Biochemist: The target is flagellar protein FliT from Methylococcales: MTNKITDLQQLIALSRQMLEKAESESWDELFVLEEQRRALIGLFFSEPVQQQYAEDVSVGIQSIMTIDRKLMELGLRKKLELEQTLHQIDQGKKAVKAYTD

The starting nanobody, numbered sequentially, is: QVQLVESGGGLVQAGGSLRLSCAASRRLSDITAVAWFRQAPGKEREFVAKIIWGRGRTTYGDSVKGRFTISRDKGKNTVYLQMDSLKPEDTAVYYCAASEYGALTSDSEYYDYWGQGTQVTVSS

Here is the predicted structure of the unmutated complex.
């Protein structure tokens, strides 16, 4: 029994779990979920999508893309925070060096 | 985030009609689907109808197909359920629900926002 739509709905649910982990900054768990999703995406597209399901598949793919854009925004925000922290550390390192010279 | 408010419920005789409305508190541009569910006392919640917000494609539960029509008005952020040829078995609390990410099946667990419900009673 092929259940293409139910499989896609589960992919959307997995993508939502990934977003929850990113929002809570649980990055290790996010990475595990991403590996699981990649495998399921591969299985989903290993068979052709029948025309009768094309619109539902398009809606589902757009939902996943929307989630992924939010995931990228959260990732970029974290990268910027780390860059700011590294800059502060570098300024402190320069100040200590000048003081001890 | 999105508040949904149902209206239009009431008492009607068998064979009659009602139109339910579901008004959203803000734009539905982040919503992919809006649906009506219903629940009679002692029964599980039942899918009634769904409309894809963007393109307007509709899906109906078997028990209401041909009698009920779901539609939307994007300008008013409102979804309607026109219920014709009502039967006593249509008696239930009707809930409006919205999904931010595709609700591709009829399962209620994929809907994120829910109204408080409106009672529809169909007398014989």
């Amino acid at each position: 029994m092929t259940n293409k739509i139910t499989d896609l709905q589960q992919l959307i649910a997995l993508s939502r779990q990934m977003l929850e982990k990113a929002e809570s900054e649980s990055w290790d768990e996010l990475f595990v979920l991403e590996e699981q999703r990649r495998a399921l995406i591969g299985l989903f597209f290993s068979e052709p999508v029948q025309q009768q399901y094309a619109e539902d598949v398009s809606v589902g793919i757009q939902s996943i893309m929307t989630i992924d854009r939010k995931l990228m925004e959260l990732g970029l925000r974290k990268k910027l925070e780390l860059e700011q922290t590294l800059h502060q550390i570098d300024q402190g390192k320069k100040a200590v060096k000048a003081y001890t010279d | 985030q999105v508040q949904l408010v149902e209206s239009g419920g009431g008492l009607v005789q068998a064979g009659g009609s009602l139109r339910l409305s579901c008004a959203a508190s803000r734009r539905l541009s982040d919503i992919t689907a809006v649906a009506w569910f219903r629940q009679a006392p002692g029964k599980e919640r039942e899918f009634v109808a769904k409309i894809i917000w963007g393109r307007g494609r509709t899906t109906y539960g078997d028990s209401v197909k041909g009698r009920f029509t779901i539609s939307r008005d994007k300008g008013k952020n409102t979804v309607y359920l026109q219920m014709d040829s009502l039967k006593p078995e249509d008696t239930a609390v009707y809930y409006c629900a919205a999904s931010e990410y595709g609700a591709l099946t009829s399962d209620s667990e994929y809907y994120d926002y829910w109204g408080q419900g409106t009672q529809v009673t169909v007398s014989s």

How does it sit?

Structural biologist: Every structure and outcome here is computed, with nothing measured in a lab. CDR3 lies against the target's helices, with Tyr101 on target Arg16 and Ile67, and Leu104 on target Leu8, Gln9, Ile12 and Val59. Salt bridges join Glu100 to target Lys70, Asp112 to target Arg16, and CDR2's Arg57 to target Glu55 and Asp56.

Biochemist: In CDR3, Ala103 grazes target Gln9 and Tyr110 rests against it. Is the Ala103Ile, Tyr110Gln variant worse at binding than the start?

Structural biologist: Yes, far worse by prediction. No reliable pose emerges, and neither change can be singled out.

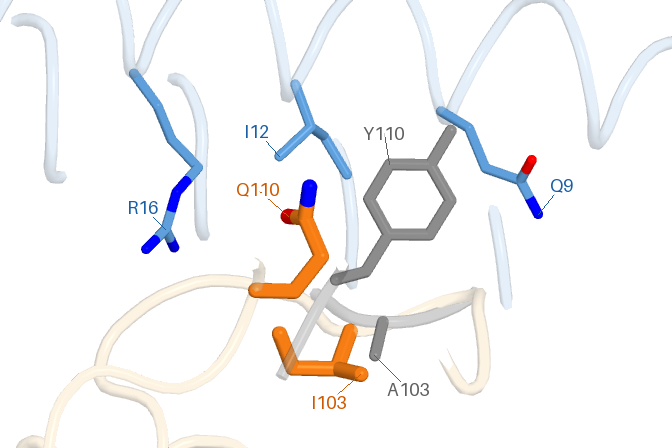
Tyr110Gln and Ala103Ile, with old side chains gray, new ones orange, and target Gln9, Ile12 and Arg16 blue. Only one of the repeated predictions is pictured each time, with dashes for its possible hydrogen bonds; some don't hold up in repeat predictions, and the text doesn't count them.

Biochemist: The backbones of Gly102 and Thr105 hydrogen-bond to target Gln9, and Gly102's also to target Ser63. How do Gly102Thr and Thr105Leu rate for affinity?

Structural biologist: Strongly negative, the model predicts, with no convincing placement. Added bulk may disturb that close backbone approach.

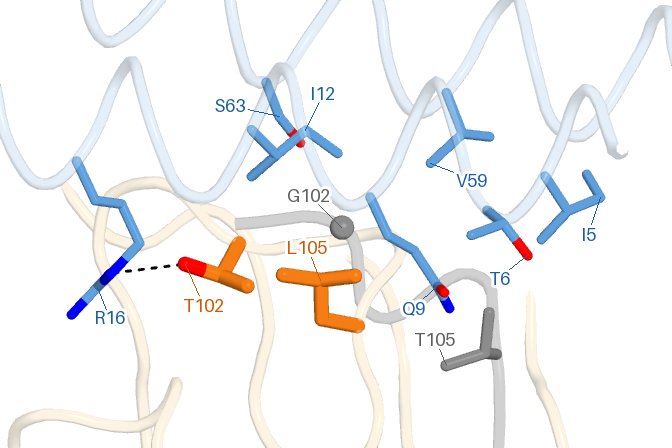
Gly102Thr and Thr105Leu near target Gln9, Val59 and Ser63.

Biochemist: Among those same neighbours of target Gln9, do Gly102Ala, Ala103Val and Tyr110Asp weaken or strengthen the grip?

Structural biologist: They strengthen the predicted grip, and this becomes the parent sequence. Ala102 meets target Val59 and keeps the bond to target Ser63, Val103 only grazes target Gln9, and Asp110 makes a backbone hydrogen bond with target Arg16. Thr105 now leans on target Gln9, while Leu104 loses packing against target Gln9 and Val59. Alanine's methyl may fill a small gap, though all three changes arrive together.

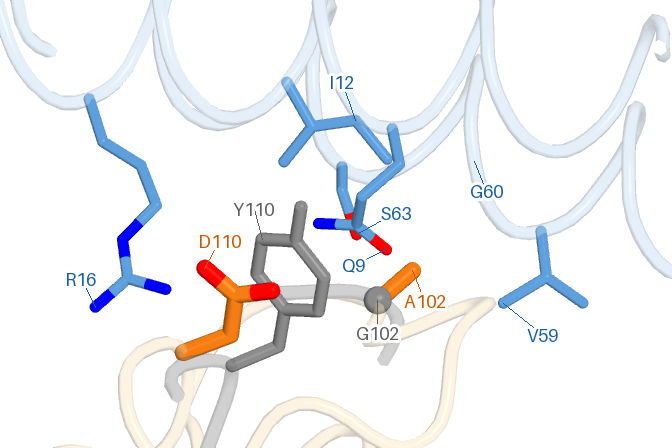
Gly102Ala and Tyr110Asp near target Gln9, Arg16, Val59 and Ser63.

Biochemist: Ala102Gly alone takes that methyl away from target Val59. Does binding improve over the parent sequence?

Structural biologist: No, predicted binding declines sharply and the pose becomes uncertain. In this background the methyl seems important, for packing or for restraining the loop.

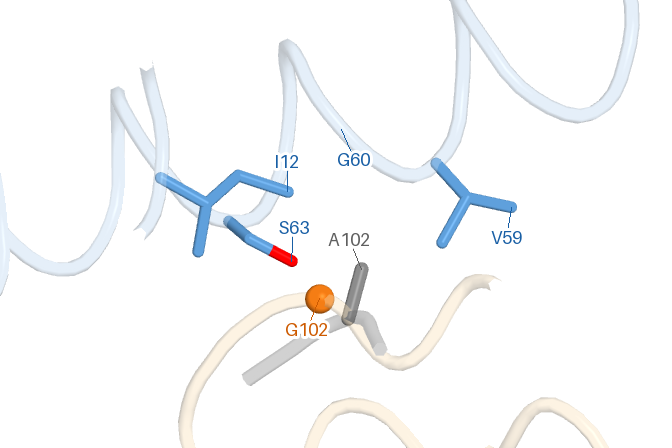
Ala102Gly near target Val59, Gly60 and Ser63.

Biochemist: CDR2's Arg55 touches target Glu55. Tyr101 contacts target Arg16, Ser63 and Ile67 and hydrogen-bonds to target Lys70. Does the Arg55His, Tyr101Arg variant bind less well?

Structural biologist: Yes, much less well in the model, without a settled pose. Arginine at 101 might be repelled by target Arg16 and Lys70, but His55 could contribute.

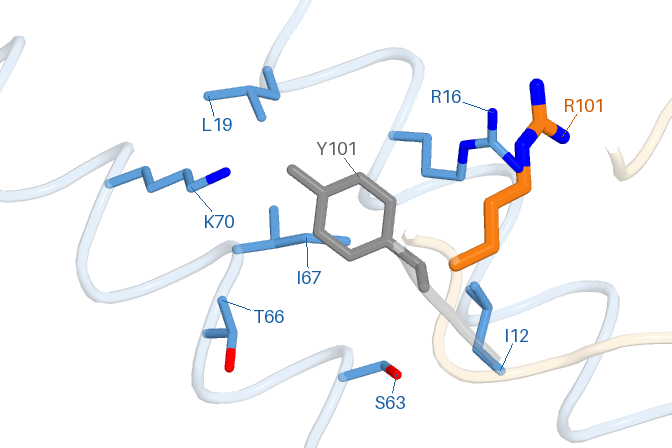
Tyr101Arg, overlaid on the parent's pose, near target Arg16, Ile67 and Lys70.

Biochemist: Is Tyr101Gln, replacing that same ring by itself, worse than the parent sequence?

Structural biologist: Yes, it is predicted to be far worse, with no dependable placement. A flexible amide probably cannot replace the ring's broad packing surface.

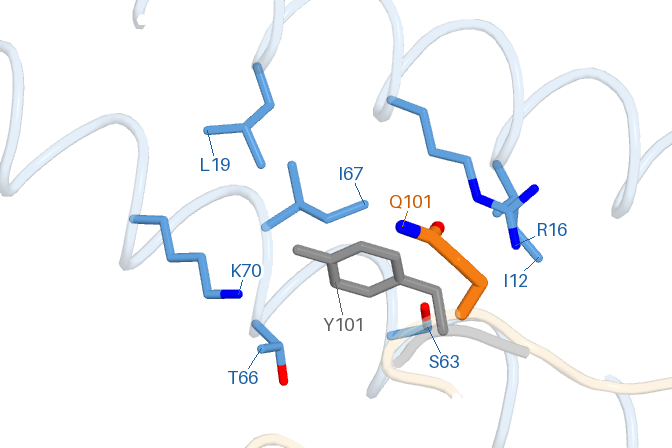
Tyr101Gln near target Arg16, Ile67 and Lys70.

Biochemist: Ala102 sits against target Val59, while CDR3's Ser108 has no lasting contact. How would you rate Ala102Ser with Ser108Glu?

Structural biologist: Strongly negative for expected affinity, and the pose is unresolved. A hydroxyl may suit that greasy contact poorly, though Glu108 could also matter.

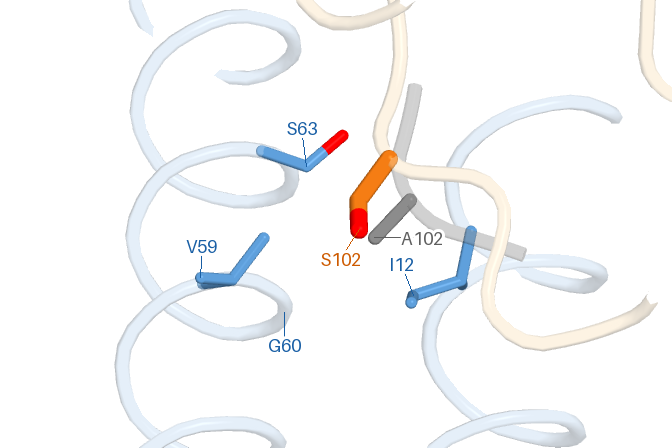
Ala102Ser near target Ile12, Val59 and Ser63.

Biochemist: Does Ala102Thr alone, at that spot beside target Val59 and Ser63, loosen or tighten the grip?

Structural biologist: It greatly loosens the modelled grip, leaving no trustworthy pose. A branched side chain is probably too large here.

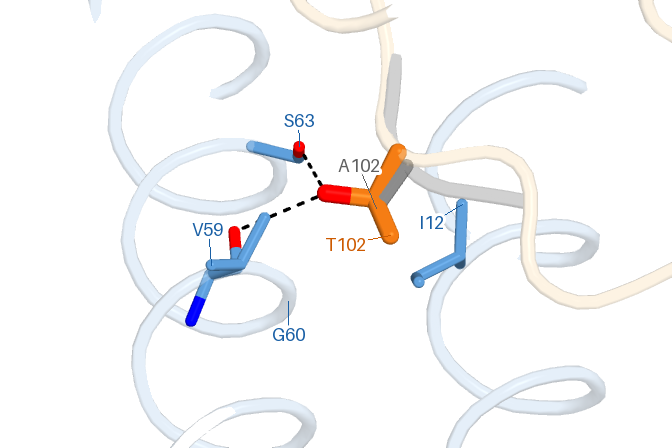
Ala102Thr near target Val59, Gly60 and Ser63.

Biochemist: Asp110 has its backbone hydrogen bond with target Arg16. Does Asp110Glu improve binding?

Structural biologist: No, predicted binding declines. That bond survives and Leu104 regains packing on target Gln9, but CDR2's Ile52 leaves target Val59. With charge unchanged, the extra length may shift the fit.

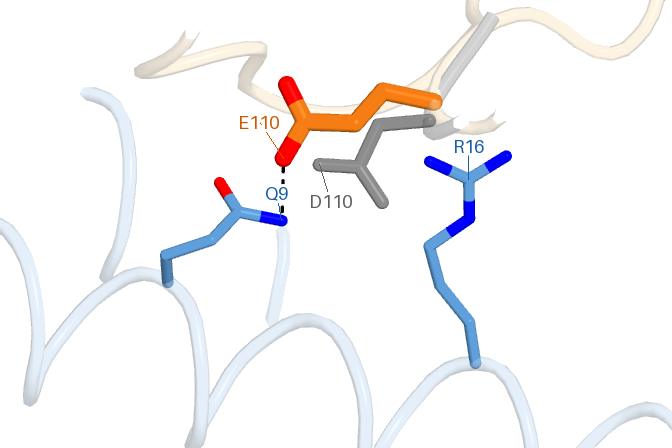
Asp110Glu near target Gln9 and Arg16.

Biochemist: In the parent sequence, CDR1's Ile31 has no consistent partner and Ile52 touches target Val59. Does the Ile31Thr, Ile52Phe variant bind less well?

Structural biologist: No, it is predicted to bind better, and both changes carry forward. Thr31 reaches target Gln62 and Thr66, and Phe52 stays on target Val59, although Asp110's backbone bond goes. Either the new CDR1 contact or the larger hydrophobic face could explain it.

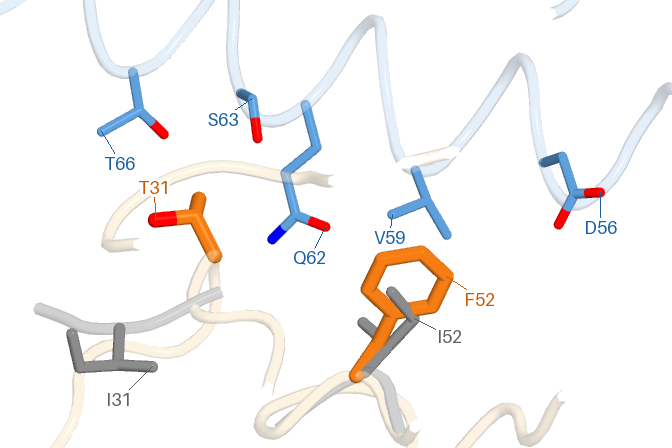
Ile31Thr and Ile52Phe, with the old binder overlaid on the new pose, near target Val59, Gln62 and Thr66.

Biochemist: Arg55 now hydrogen-bonds to target Ser58 and Gln62, Tyr101 retains its contacts, and Asp110 skims target Gln9 and Arg16. Is the Arg55Gln, Tyr101Leu, Asp110Asn variant worse?

Structural biologist: Yes, far worse as computed. Gln55 moves to target Glu55 and Val59, and Asn110 rests on target Gln9. Leu101 keeps the ring's packing partners and adds target Ile12, but target Lys70 loses both its hydrogen bond and its salt bridge with Glu100. That loss is a plausible cause, though not isolated.

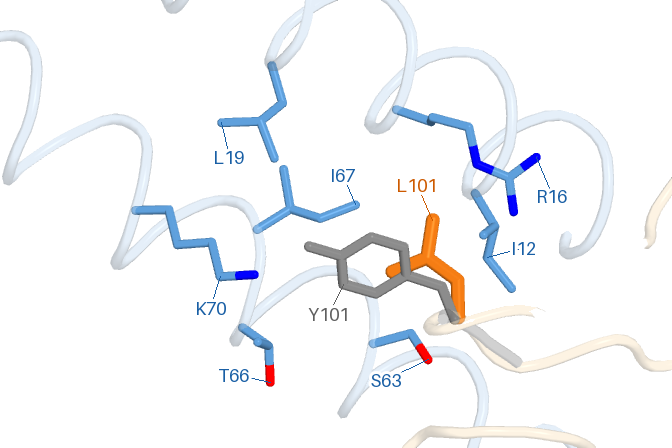
Tyr101Leu near target Ile12, Arg16, Ile67 and Lys70.

Biochemist: Val103 only brushes target Gln9. Is Val103Ile positive, negative or null for affinity?

Structural biologist: Strongly negative in the prediction, with no credible pose. So faint a contact doesn't explain it.

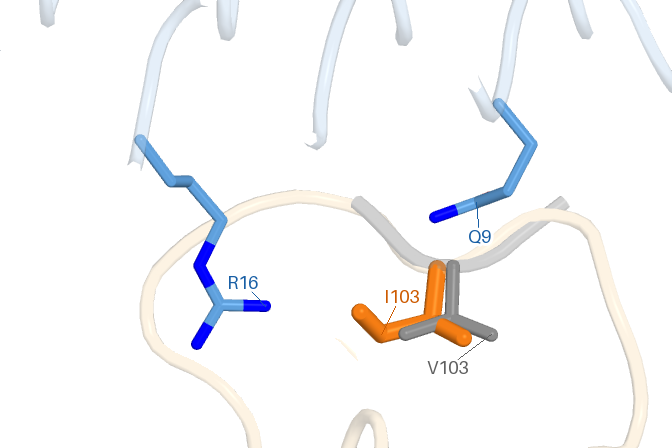
Val103Ile near target Gln9 and Arg16.

Biochemist: CDR1's Ala33 makes no regular contact with the target. What does Ala33Thr do to the grip?

Structural biologist: It strengthens the predicted grip and joins the parent sequence. Thr33 makes no regular contact either, so the effect may be indirect, perhaps through loop support.

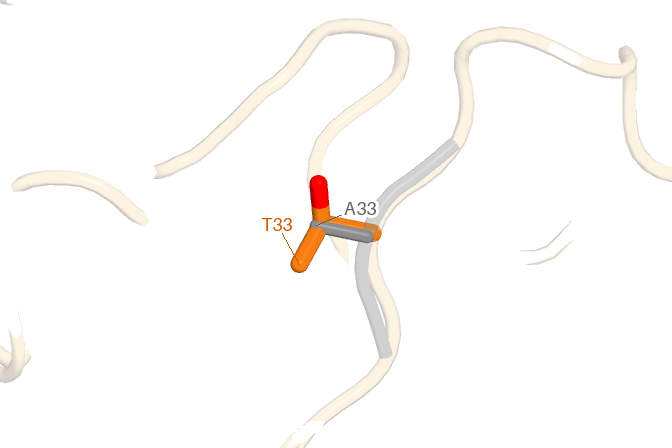
Ala33Thr, with no target residue close enough to draw.

Biochemist: Thr105 lies against target Gln9. Does Thr105Ser improve on the parent sequence?

Structural biologist: No, computed binding declines. Ser105 hardly reaches that glutamine, and Ala102 loses a backbone bond to it. Arg55's bond to target Gln62 and Leu104's contact with target Asp56 also go. Threonine's methyl may help seat the loop.

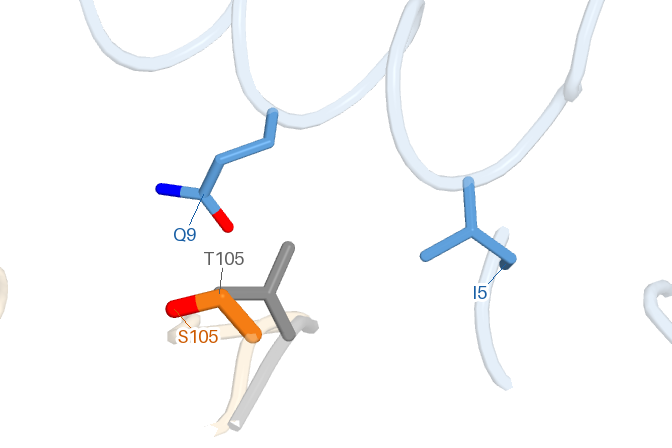
Thr105Ser near target Ile5 and Gln9.

Biochemist: Tyr101 still spans target Arg16, Ser63, Ile67 and Lys70. Does the Tyr101Ala variant bind less well?

Structural biologist: Yes, far less well by prediction. Ala101 touches only target Arg16. Binder Ser99 gains a hydrogen bond to that arginine, but Glu100 loses target Lys70. The ring seems both to cover this patch and to support the neighbouring salt bridge.

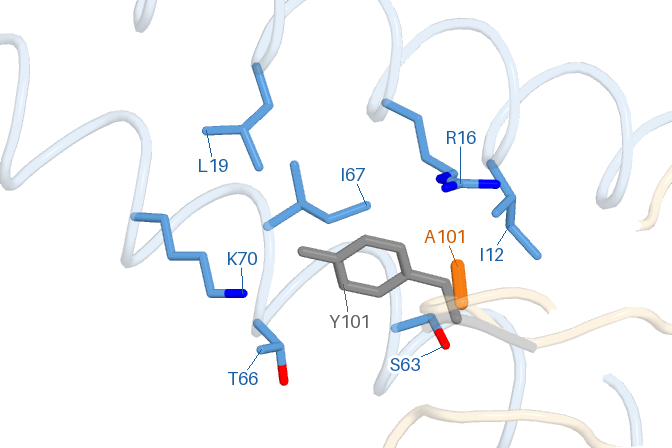
Tyr101Ala near target Arg16, Ser63, Ile67 and Lys70.

Biochemist: Thr31 touches target Thr66, and Arg55 engages target Ser58, Val59 and Gln62. Arg57 rests on target Glu55 and pairs with target Asp56. How do Thr31Ser, Arg55Tyr and Arg57Tyr rate?

Structural biologist: Negative for predicted affinity. Ser31 makes only glancing contact. Tyr55 engages target Glu55 and Val59 without the arginine's former hydrogen bonds, and Tyr57 keeps its packing but loses the salt bridge. Removing positive charge beside an acidic patch may hurt, though the three effects can't be separated.

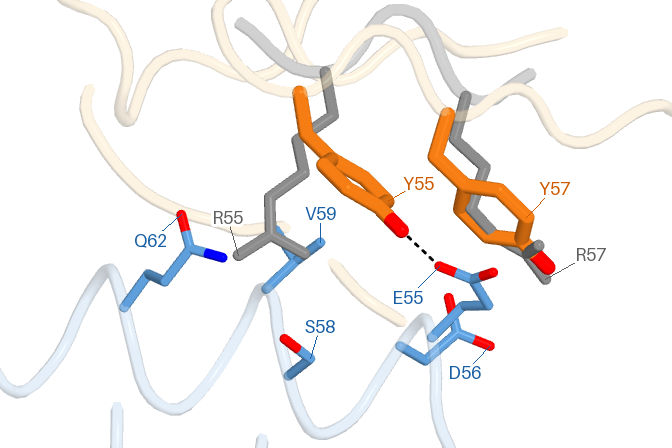
Arg55Tyr and Arg57Tyr near target Glu55, Asp56, Ser58 and Gln62.

Biochemist: Leu104 nestles among target Leu8, Ile12, Asp56 and Gly60, with a backbone bond to target Gln9. Tyr101 and Thr105 sit as before. Do Tyr101Lys, Leu104Val and Thr105Val weaken or strengthen the grip?

Structural biologist: They greatly weaken the expected grip, and no clear pose remains. Losing tyrosine may be enough, although the shorter Val104 could also underfill its site.

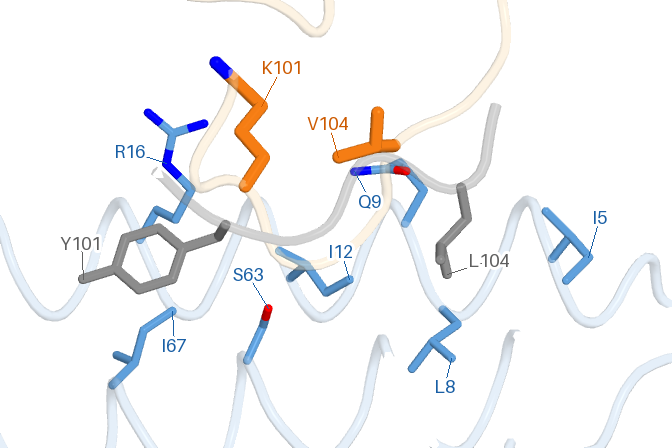
Leu104Val and Tyr101Lys, overlaid on the parent's pose, near target Leu8, Ile12, Arg16 and Ile67.

Biochemist: Which design comes out best?

Structural biologist: The one carrying Ile31Thr, Ala33Thr, Ile52Phe, Gly102Ala, Ala103Val and Tyr110Asp. It is predicted to be far better than the start, with moderate confidence in its interface: QVQLVESGGGLVQAGGSLRLSCAASRRLSDTTTVAWFRQAPGKEREFVAKIFWGRGRTTYGDSVKGRFTISRDKGKNTVYLQMDSLKPEDTAVYYCAASEYAVLTSDSEDYDYWGQGTQVTVSS

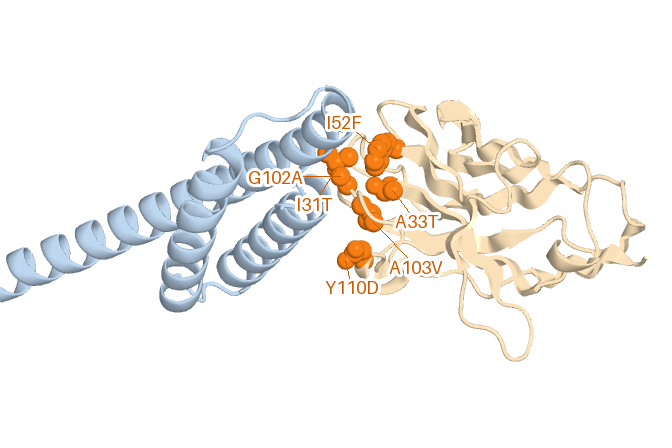
The final complex, with the target pale blue, the binder pale orange, and side chains that differ from the start as orange spheres.

Biochemist: What does this target want from a binder?

Structural biologist: The predictions favor a closely fitted CDR3. Tyrosine at 101 supplies a ring for target Arg16 and Ile67 and a hydrogen bond to target Lys70, and every variant replacing it fares far worse. Alanine suits 102, where glycine seems too little and threonine too much. Leu104 covers target Leu8 and Ile12, though it is never changed alone, and threonine beats serine at 105.

Around that core, the favored design matches charges, with Glu100 and Asp112 facing target Lys70 and Arg16, and Arg57 facing target Asp56. Arg55 adds hydrogen bonds, Thr31 and Phe52 help as a pair, and Thr33 helps without steady contact. The predictions argue against lengthening Val103 or Asp110 and, less directly, against giving up the CDR2 arginines.